Side-chain replacements in a minibinder against Enterococcus faecalis ribosomal RNA large subunit methyltransferase H

The starting design was a 66-residue helical minibinder that sat against ribosomal RNA large subunit methyltransferase H of Enterococcus faecalis, mainly through its first and third helices.

Target sequence: MKIKLVTVGKLKEKYLIQGINEYLKRLNSYAKMEIIEVPDEKAPEKLSDAEMLQVKEKEGQRILGKINDNEYVFVLAINGKQLSSEEFSKEIEQLGISGKSNLTFVIGGSLGLSDSVLQRSNQQISFGRLTYPHQLMRLVLVEQIYRGFRIMKGEPYHK

Starting design: SRFYFYGFIRHVPPEHRPEMRRIFERYGARDRPYEVLSVMADTLLAVADGDPGAVDRMARRFKALQ

Predicted structure:
Amino acid sequence: MKIKLVTVGKLKEKYLIQGINEYLKRLNSYAKMEIIEVPDEKAPEKLSDAEMLQVKEKEGQRILGKINDNEYVFVLAINGKQLSSEEFSKEIEQLGISGKSNLTFVIGGSLGLSDSVLQRSNQQISFGRLTYPHQLMRLVLVEQIYRGFRIMKGEPYHK
Amino acid sequence: SRFYFYGFIRHVPPEHRPEMRRIFERYGARDRPYEVLSVMADTLLAVADGDPGAVDRMARRFKALQ
């Protein structure tokens, strides 16, 4: 199984970088992992609705340029389906059983995702009720993927 | 281990931070950075969902690593 993360912007904090790398090392026994960072769009703190849509669409096109037609695409969105770790593990398992072996997870920038990315997605998900900083969501996602494989394999980690 | 704890705590609602610091200072697995990372990621999600047991589970998980 191949799992690709397409994310917007650069990580700034060492604990995020090191934490992600720690989980990636452990994930190597379960899946071929790849993380792609696309540039964020520089934007002033105050944006009109039209400017906001332009930023989201520019970031969205960069995301879409990293996604092939044969990939199953999850997007992390505030309005996405909230999944427990058990539900998320089941989703990954069922995709593998059905022959969907190329999975892509998308995390947008601070303004969220364009309609074009949402339309490309096969599923929209959320890991909770609060909005986290997008850089922290990257670590959370990698941890949840690892937890999903541990649950799927019946291995100790999830309690 | 302190590295992960202090990175995560900034994203926790302020009312939980003093108790979480006390738990980590007393029971934190200082030589187990991966386990601290795991506990903190799980605790952050549980606190964000309003789970009243989140901090108690954090304490039990750190104690179990001793």

Binder helix 1 surrounded target Tyr15. Helix 3 ran from target Tyr23 and Arg26, across a hydrophobic patch around Leu136 and Leu139, to the loop bearing Arg129. All structures and binding outcomes were computed predictions, not measurements. Each step modified the incumbent, the best design up to that point.

1. Tyr34Phe removed the hydroxyl from a helix 3 ring that lay against target Tyr23 and Arg26. Predicted binding improved, and the variant became the incumbent. Phe34 kept both contacts and added target Glu22 and Tyr157, although binder Ser38 lost its hydrogen bond to the latter. The less polar ring may have fitted better among these side chains.

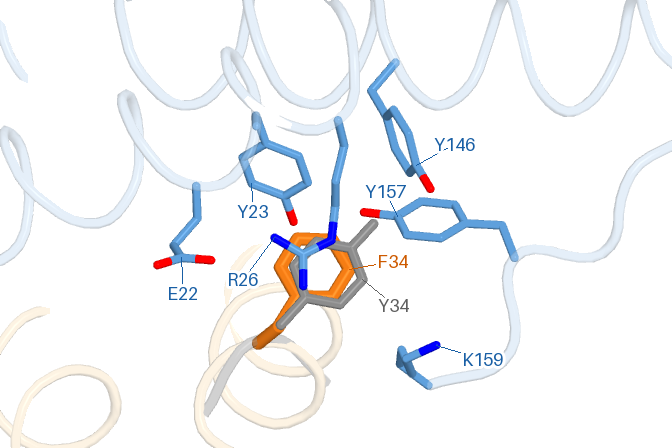
Tyr34Phe (old side chain gray, new orange) beside target Glu22, Tyr23, Arg26 and Tyr157 (blue). Here and below, any dashes link polar atoms that lie close in one sampled model; only those that persist from model to model count as bonds in the text.

2. Glu35Asp shortened a helix 3 acid that grazed target Lys159. The variant was predicted to preserve affinity, and the incumbent stayed. Asp35 formed a hydrogen bond to target His158, which apparently added little.

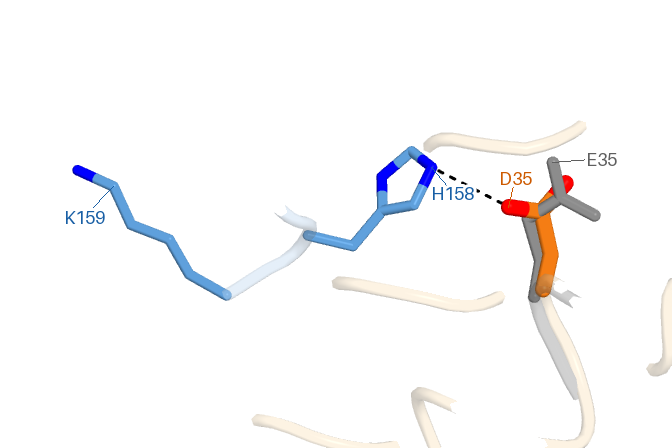
Glu35Asp beside target His158 and Lys159.

3. Phe3Tyr+Leu45Phe altered a helix 1 ring touching target Lys14, Tyr15 and Gln18, and a helix 3 leucine touching target Val140 and Gln144. Computed affinity declined steeply from that of the incumbent, which was retained. The variant could not be placed reliably. Crowding at position 45 was plausible, but neither replacement was tested alone.

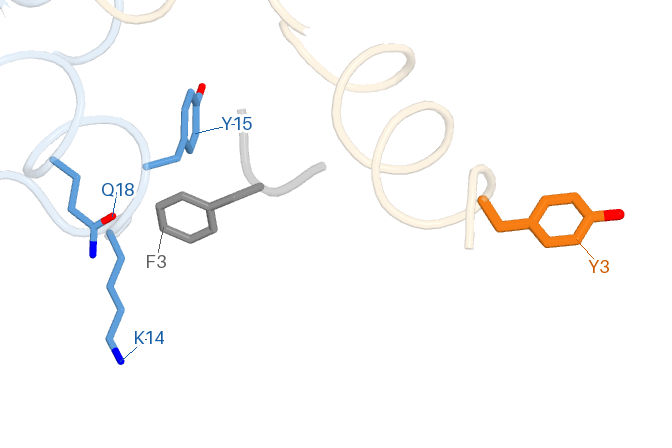
Phe3Tyr, overlaid on the earlier design's pose, with target Lys14, Tyr15 and Gln18.

4. Phe34Val exchanged the ring contacting target Glu22, Tyr23, Arg26 and Tyr157 for a small branched side chain. Modelling suggested poorer binding, so Phe34 stayed. Valine reached only Tyr23 and Arg26 and was probably too short to span the site.

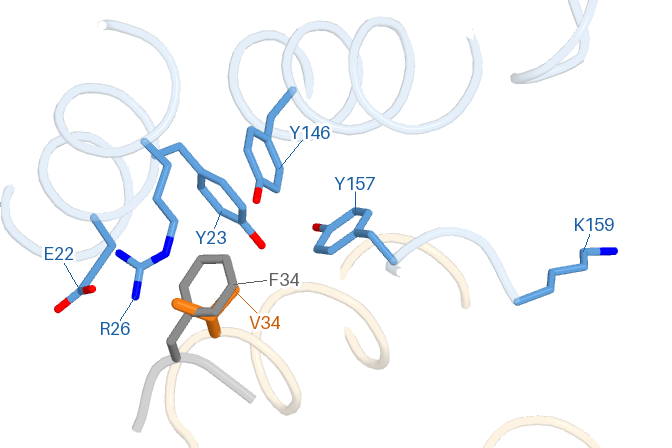
Phe34Val with target Glu22, Tyr23, Arg26 and Tyr157.

5. Asp42Leu put a hydrophobic residue in place of the helix 3 acid that formed a salt bridge with target Arg147. The incumbent was expected to remain by far the better binder. No dependable complex emerged, perhaps because the arginine had lost its charged partner.

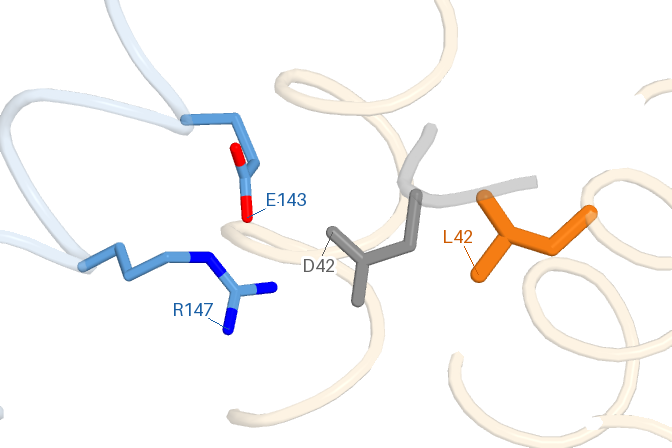
Asp42Leu, overlaid on the earlier design's pose, with target Glu143 and Arg147.

6. Phe34Ala left only a methyl group where the ring had met target Glu22, Tyr23, Arg26 and Tyr157. Predicted binding was impaired, and the variant was dropped. Ala34 still touched Tyr23 and Arg26 and made a backbone hydrogen bond to Tyr23. As with valine, the shorter reach probably mattered.

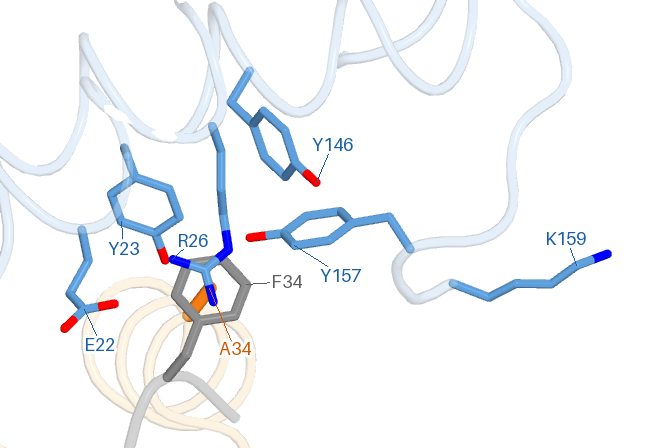
Phe34Ala with target Glu22, Tyr23, Arg26 and Tyr157.

7. Tyr4Ile replaced a helix 1 ring resting on target Tyr15 and Gly19. The variant was predicted to lower affinity and was not kept. Ile4 made no lasting target contact, suggesting that the longer, flat side chain was needed to reach this helix face.

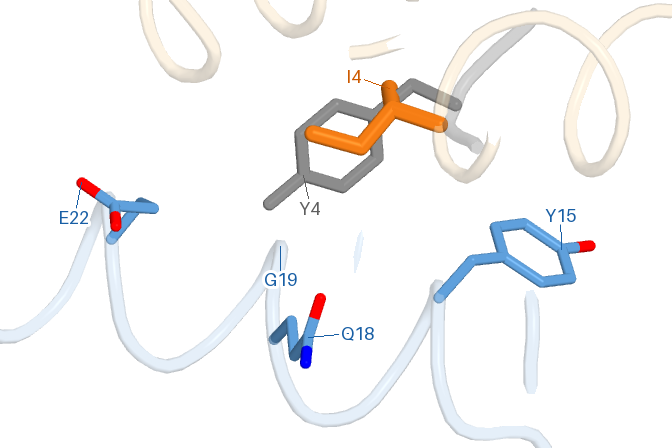
Tyr4Ile with target Tyr15, Gln18, Gly19 and Glu22.

8. Asp42Ala removed the carboxylate paired with target Arg147 without adding bulk. Computed affinity fell far below that of the incumbent, which stayed. The binding position was again uncertain. Since alanine and leucine fared alike, loss of the acid was a likelier cause than size.

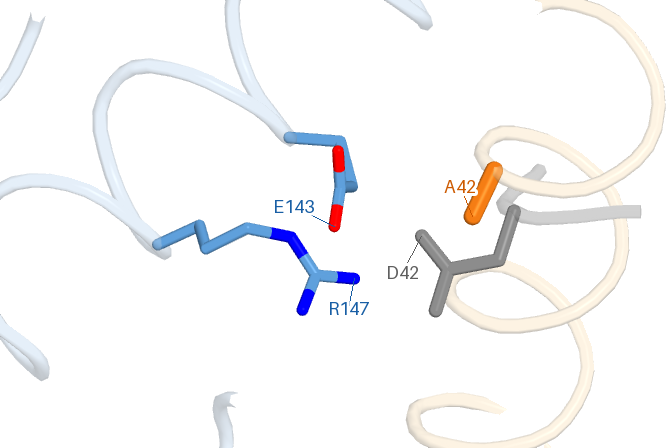
Asp42Ala with target Glu143 and Arg147.

9. Leu44Lys introduced a charge in helix 3, where leucine nestled against target Tyr132 and Leu136 and made a backbone hydrogen bond to Tyr132. Modelling suggested much poorer binding, and Leu44 was retained. No trustworthy arrangement was obtained, possibly reflecting the cost of burying a charge in a hydrophobic patch.

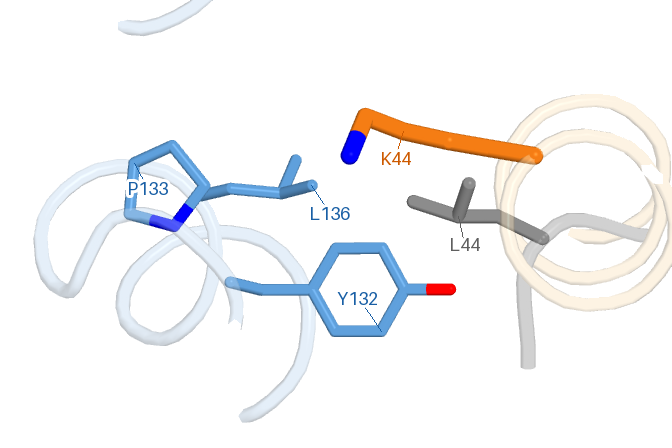
Leu44Lys with target Tyr132, Pro133 and Leu136.

10. Ala41Leu enlarged a helix 3 residue that touched only target Glu143. The variant was expected to outperform the incumbent as a binder, and took its place. Leu41 added target Tyr23 and Leu139, while binder Leu37 gave up its contact with the latter. The larger side chain probably filled space that alanine had left open.

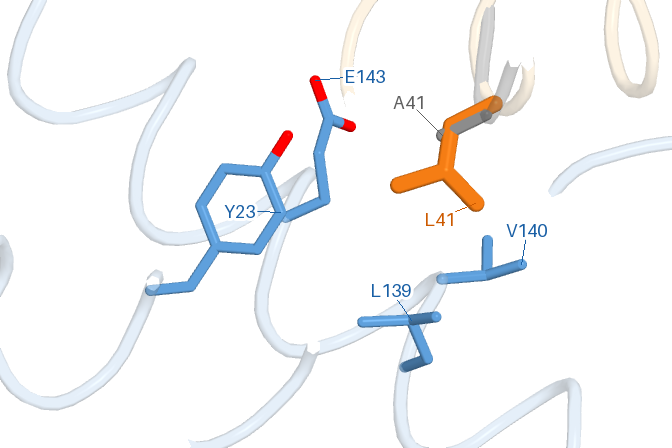
Ala41Leu with target Tyr23, Leu139, Val140 and Glu143.

11. Phe8Pro replaced a helix 1 ring lying on target Tyr15, Leu136 and Leu139. Predicted binding was impaired, leaving the incumbent unchanged. Pro8 kept only Tyr15, and binder Phe3 and Tyr4 also lost contacts. Proline, which lacks a backbone amide hydrogen, may have distorted the helix.

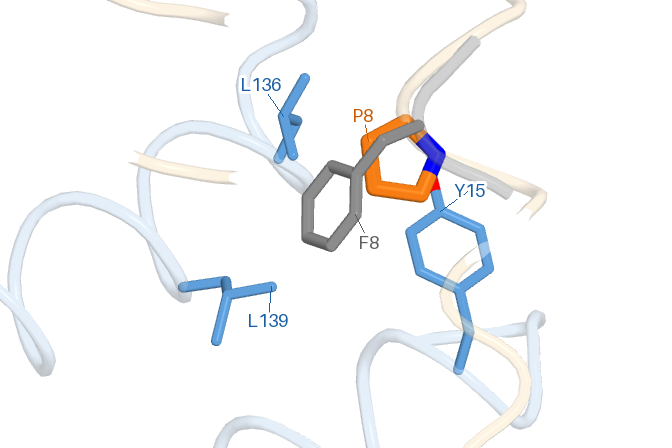
Phe8Pro with target Tyr15, Leu136 and Leu139.

12. Phe8Leu+Leu45Met changed that same ring and the helix 3 leucine then touching target Tyr132 and Val140. The variant was predicted to enhance affinity, and both replacements were carried forward. Leu8 touched only target Tyr15, Met45 met target Gln144, and binder Asp49 gained a hydrogen bond to the backbone of target Arg129. This step alone could not apportion the gain.

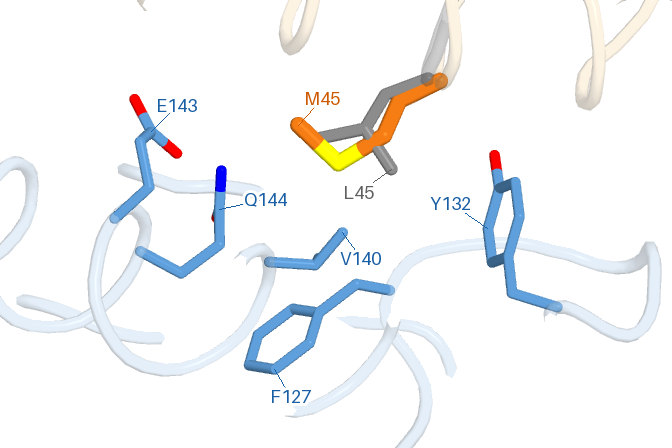
Leu45Met with target Tyr132, Val140 and Gln144.

13. Phe3Leu+Phe34Tyr altered two rings, the first on target Lys14, Tyr15 and Gln18, the second on target Glu22, Tyr23, Arg26 and Tyr157. Computed affinity showed no clear departure from the incumbent, which stayed. Leu3 lost Gln18 and Tyr34 lost Tyr157, while binder Leu37 gained target Glu22. The preference for phenylalanine in step 1 may therefore have depended on context, or been offset by Leu3.

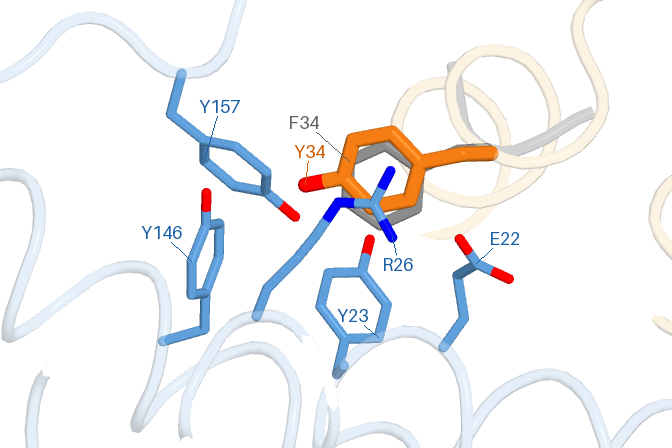
Phe34Tyr with target Glu22, Tyr23, Arg26 and Tyr157.

14. Met45Leu restored leucine where methionine touched target Gln144. Modelling suggested essentially unchanged binding, so Met45 remained. Leu45 regained target Tyr132 and Val140, and the hydrogen bond from binder Asp49 to the target Arg129 backbone disappeared. This pointed to Phe8Leu as the main source of the gain in step 12, although the contacts of Leu8 did not explain why.

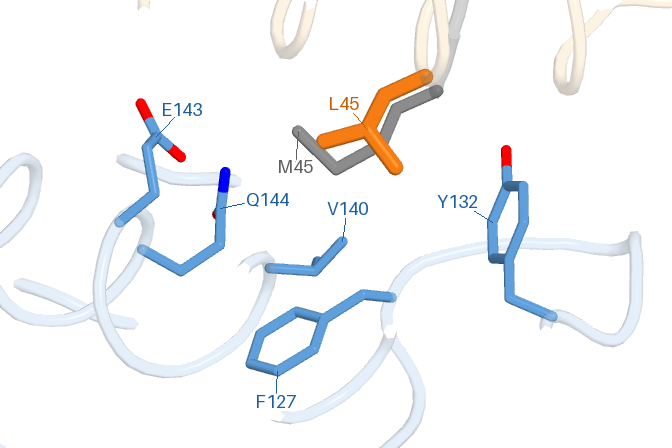
Met45Leu with target Tyr132, Val140 and Gln144.

15. Leu41Pro+Asp42Pro replaced the helix 3 leucine on target Tyr23, Leu139 and Glu143, and the acid paired with target Arg147. The incumbent was expected to remain the better binder. Pro41 kept only Glu143, and Pro42 merely brushed Glu143 and Arg147. Lost packing, the missing salt bridge and helix strain could each have contributed. The contacts did not explain why the penalty was milder than in steps 5 and 8, which began from an earlier incumbent.

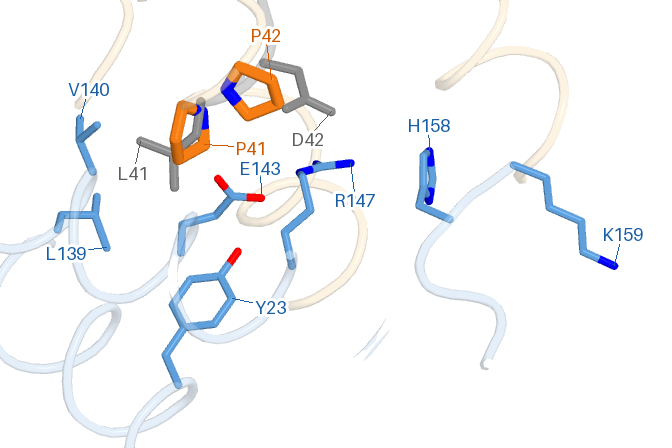
Leu41Pro+Asp42Pro with target Tyr23, Leu139, Glu143 and Arg147.

16. Val12Gln+Arg61Gln changed a loop residue without persistent target contact and a helix 4 arginine that leaned on target His158 and hydrogen-bonded to it. Predicted binding was preserved, and the incumbent stayed. Neither glutamine engaged the target steadily, suggesting that the His158 contacts were dispensable.

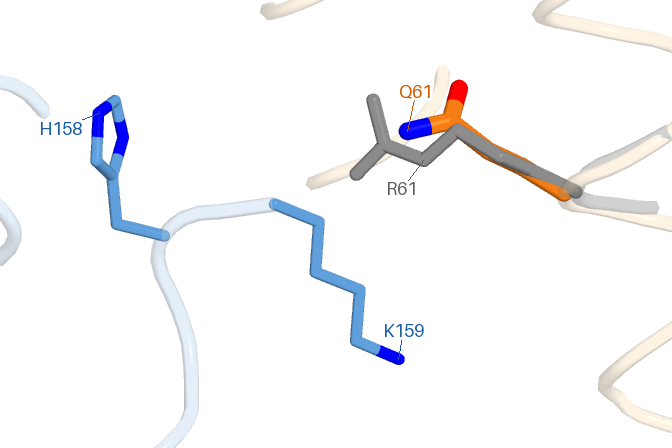
Arg61Gln with target His158 and Lys159.

The best design overall came from step 12 and carried Phe8Leu+Tyr34Phe+Ala41Leu+Leu45Met. Its interface was modelled with confidence, and its predicted binding was far better than that of the start.

Final design: SRFYFYGLIRHVPPEHRPEMRRIFERYGARDRPFEVLSVMLDTLMAVADGDPGAVDRMARRFKALQ

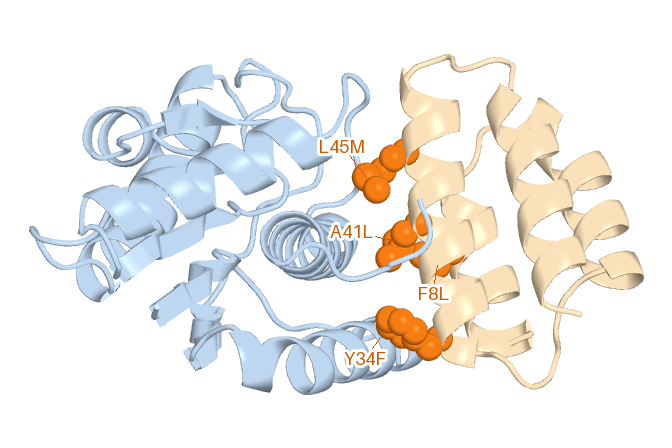
The final complex, with the target pale blue, the binder pale orange and side chains differing from the start as orange spheres.

For this target, the predictions favored a largely hydrophobic face on binder helix 3, with an aromatic ring at position 34, leucines at 41 and 44, and leucine or methionine at 45, alongside Asp42 to pair with target Arg147. On helix 1 they favored Tyr4 and Leu8 against target Tyr15. Binder Gly7 and His11 also hydrogen-bonded to that tyrosine, and binder Arg10 paired with target Glu13, but these were never varied. Contacts from positions 35 and 61 to the target's C-terminal tail appeared optional. The predictions argued most strongly against removing the acid at 42, placing lysine at 44 or combining Tyr3 with Phe45, and also against small side chains at 34, isoleucine at 4 and prolines in the contacting helices.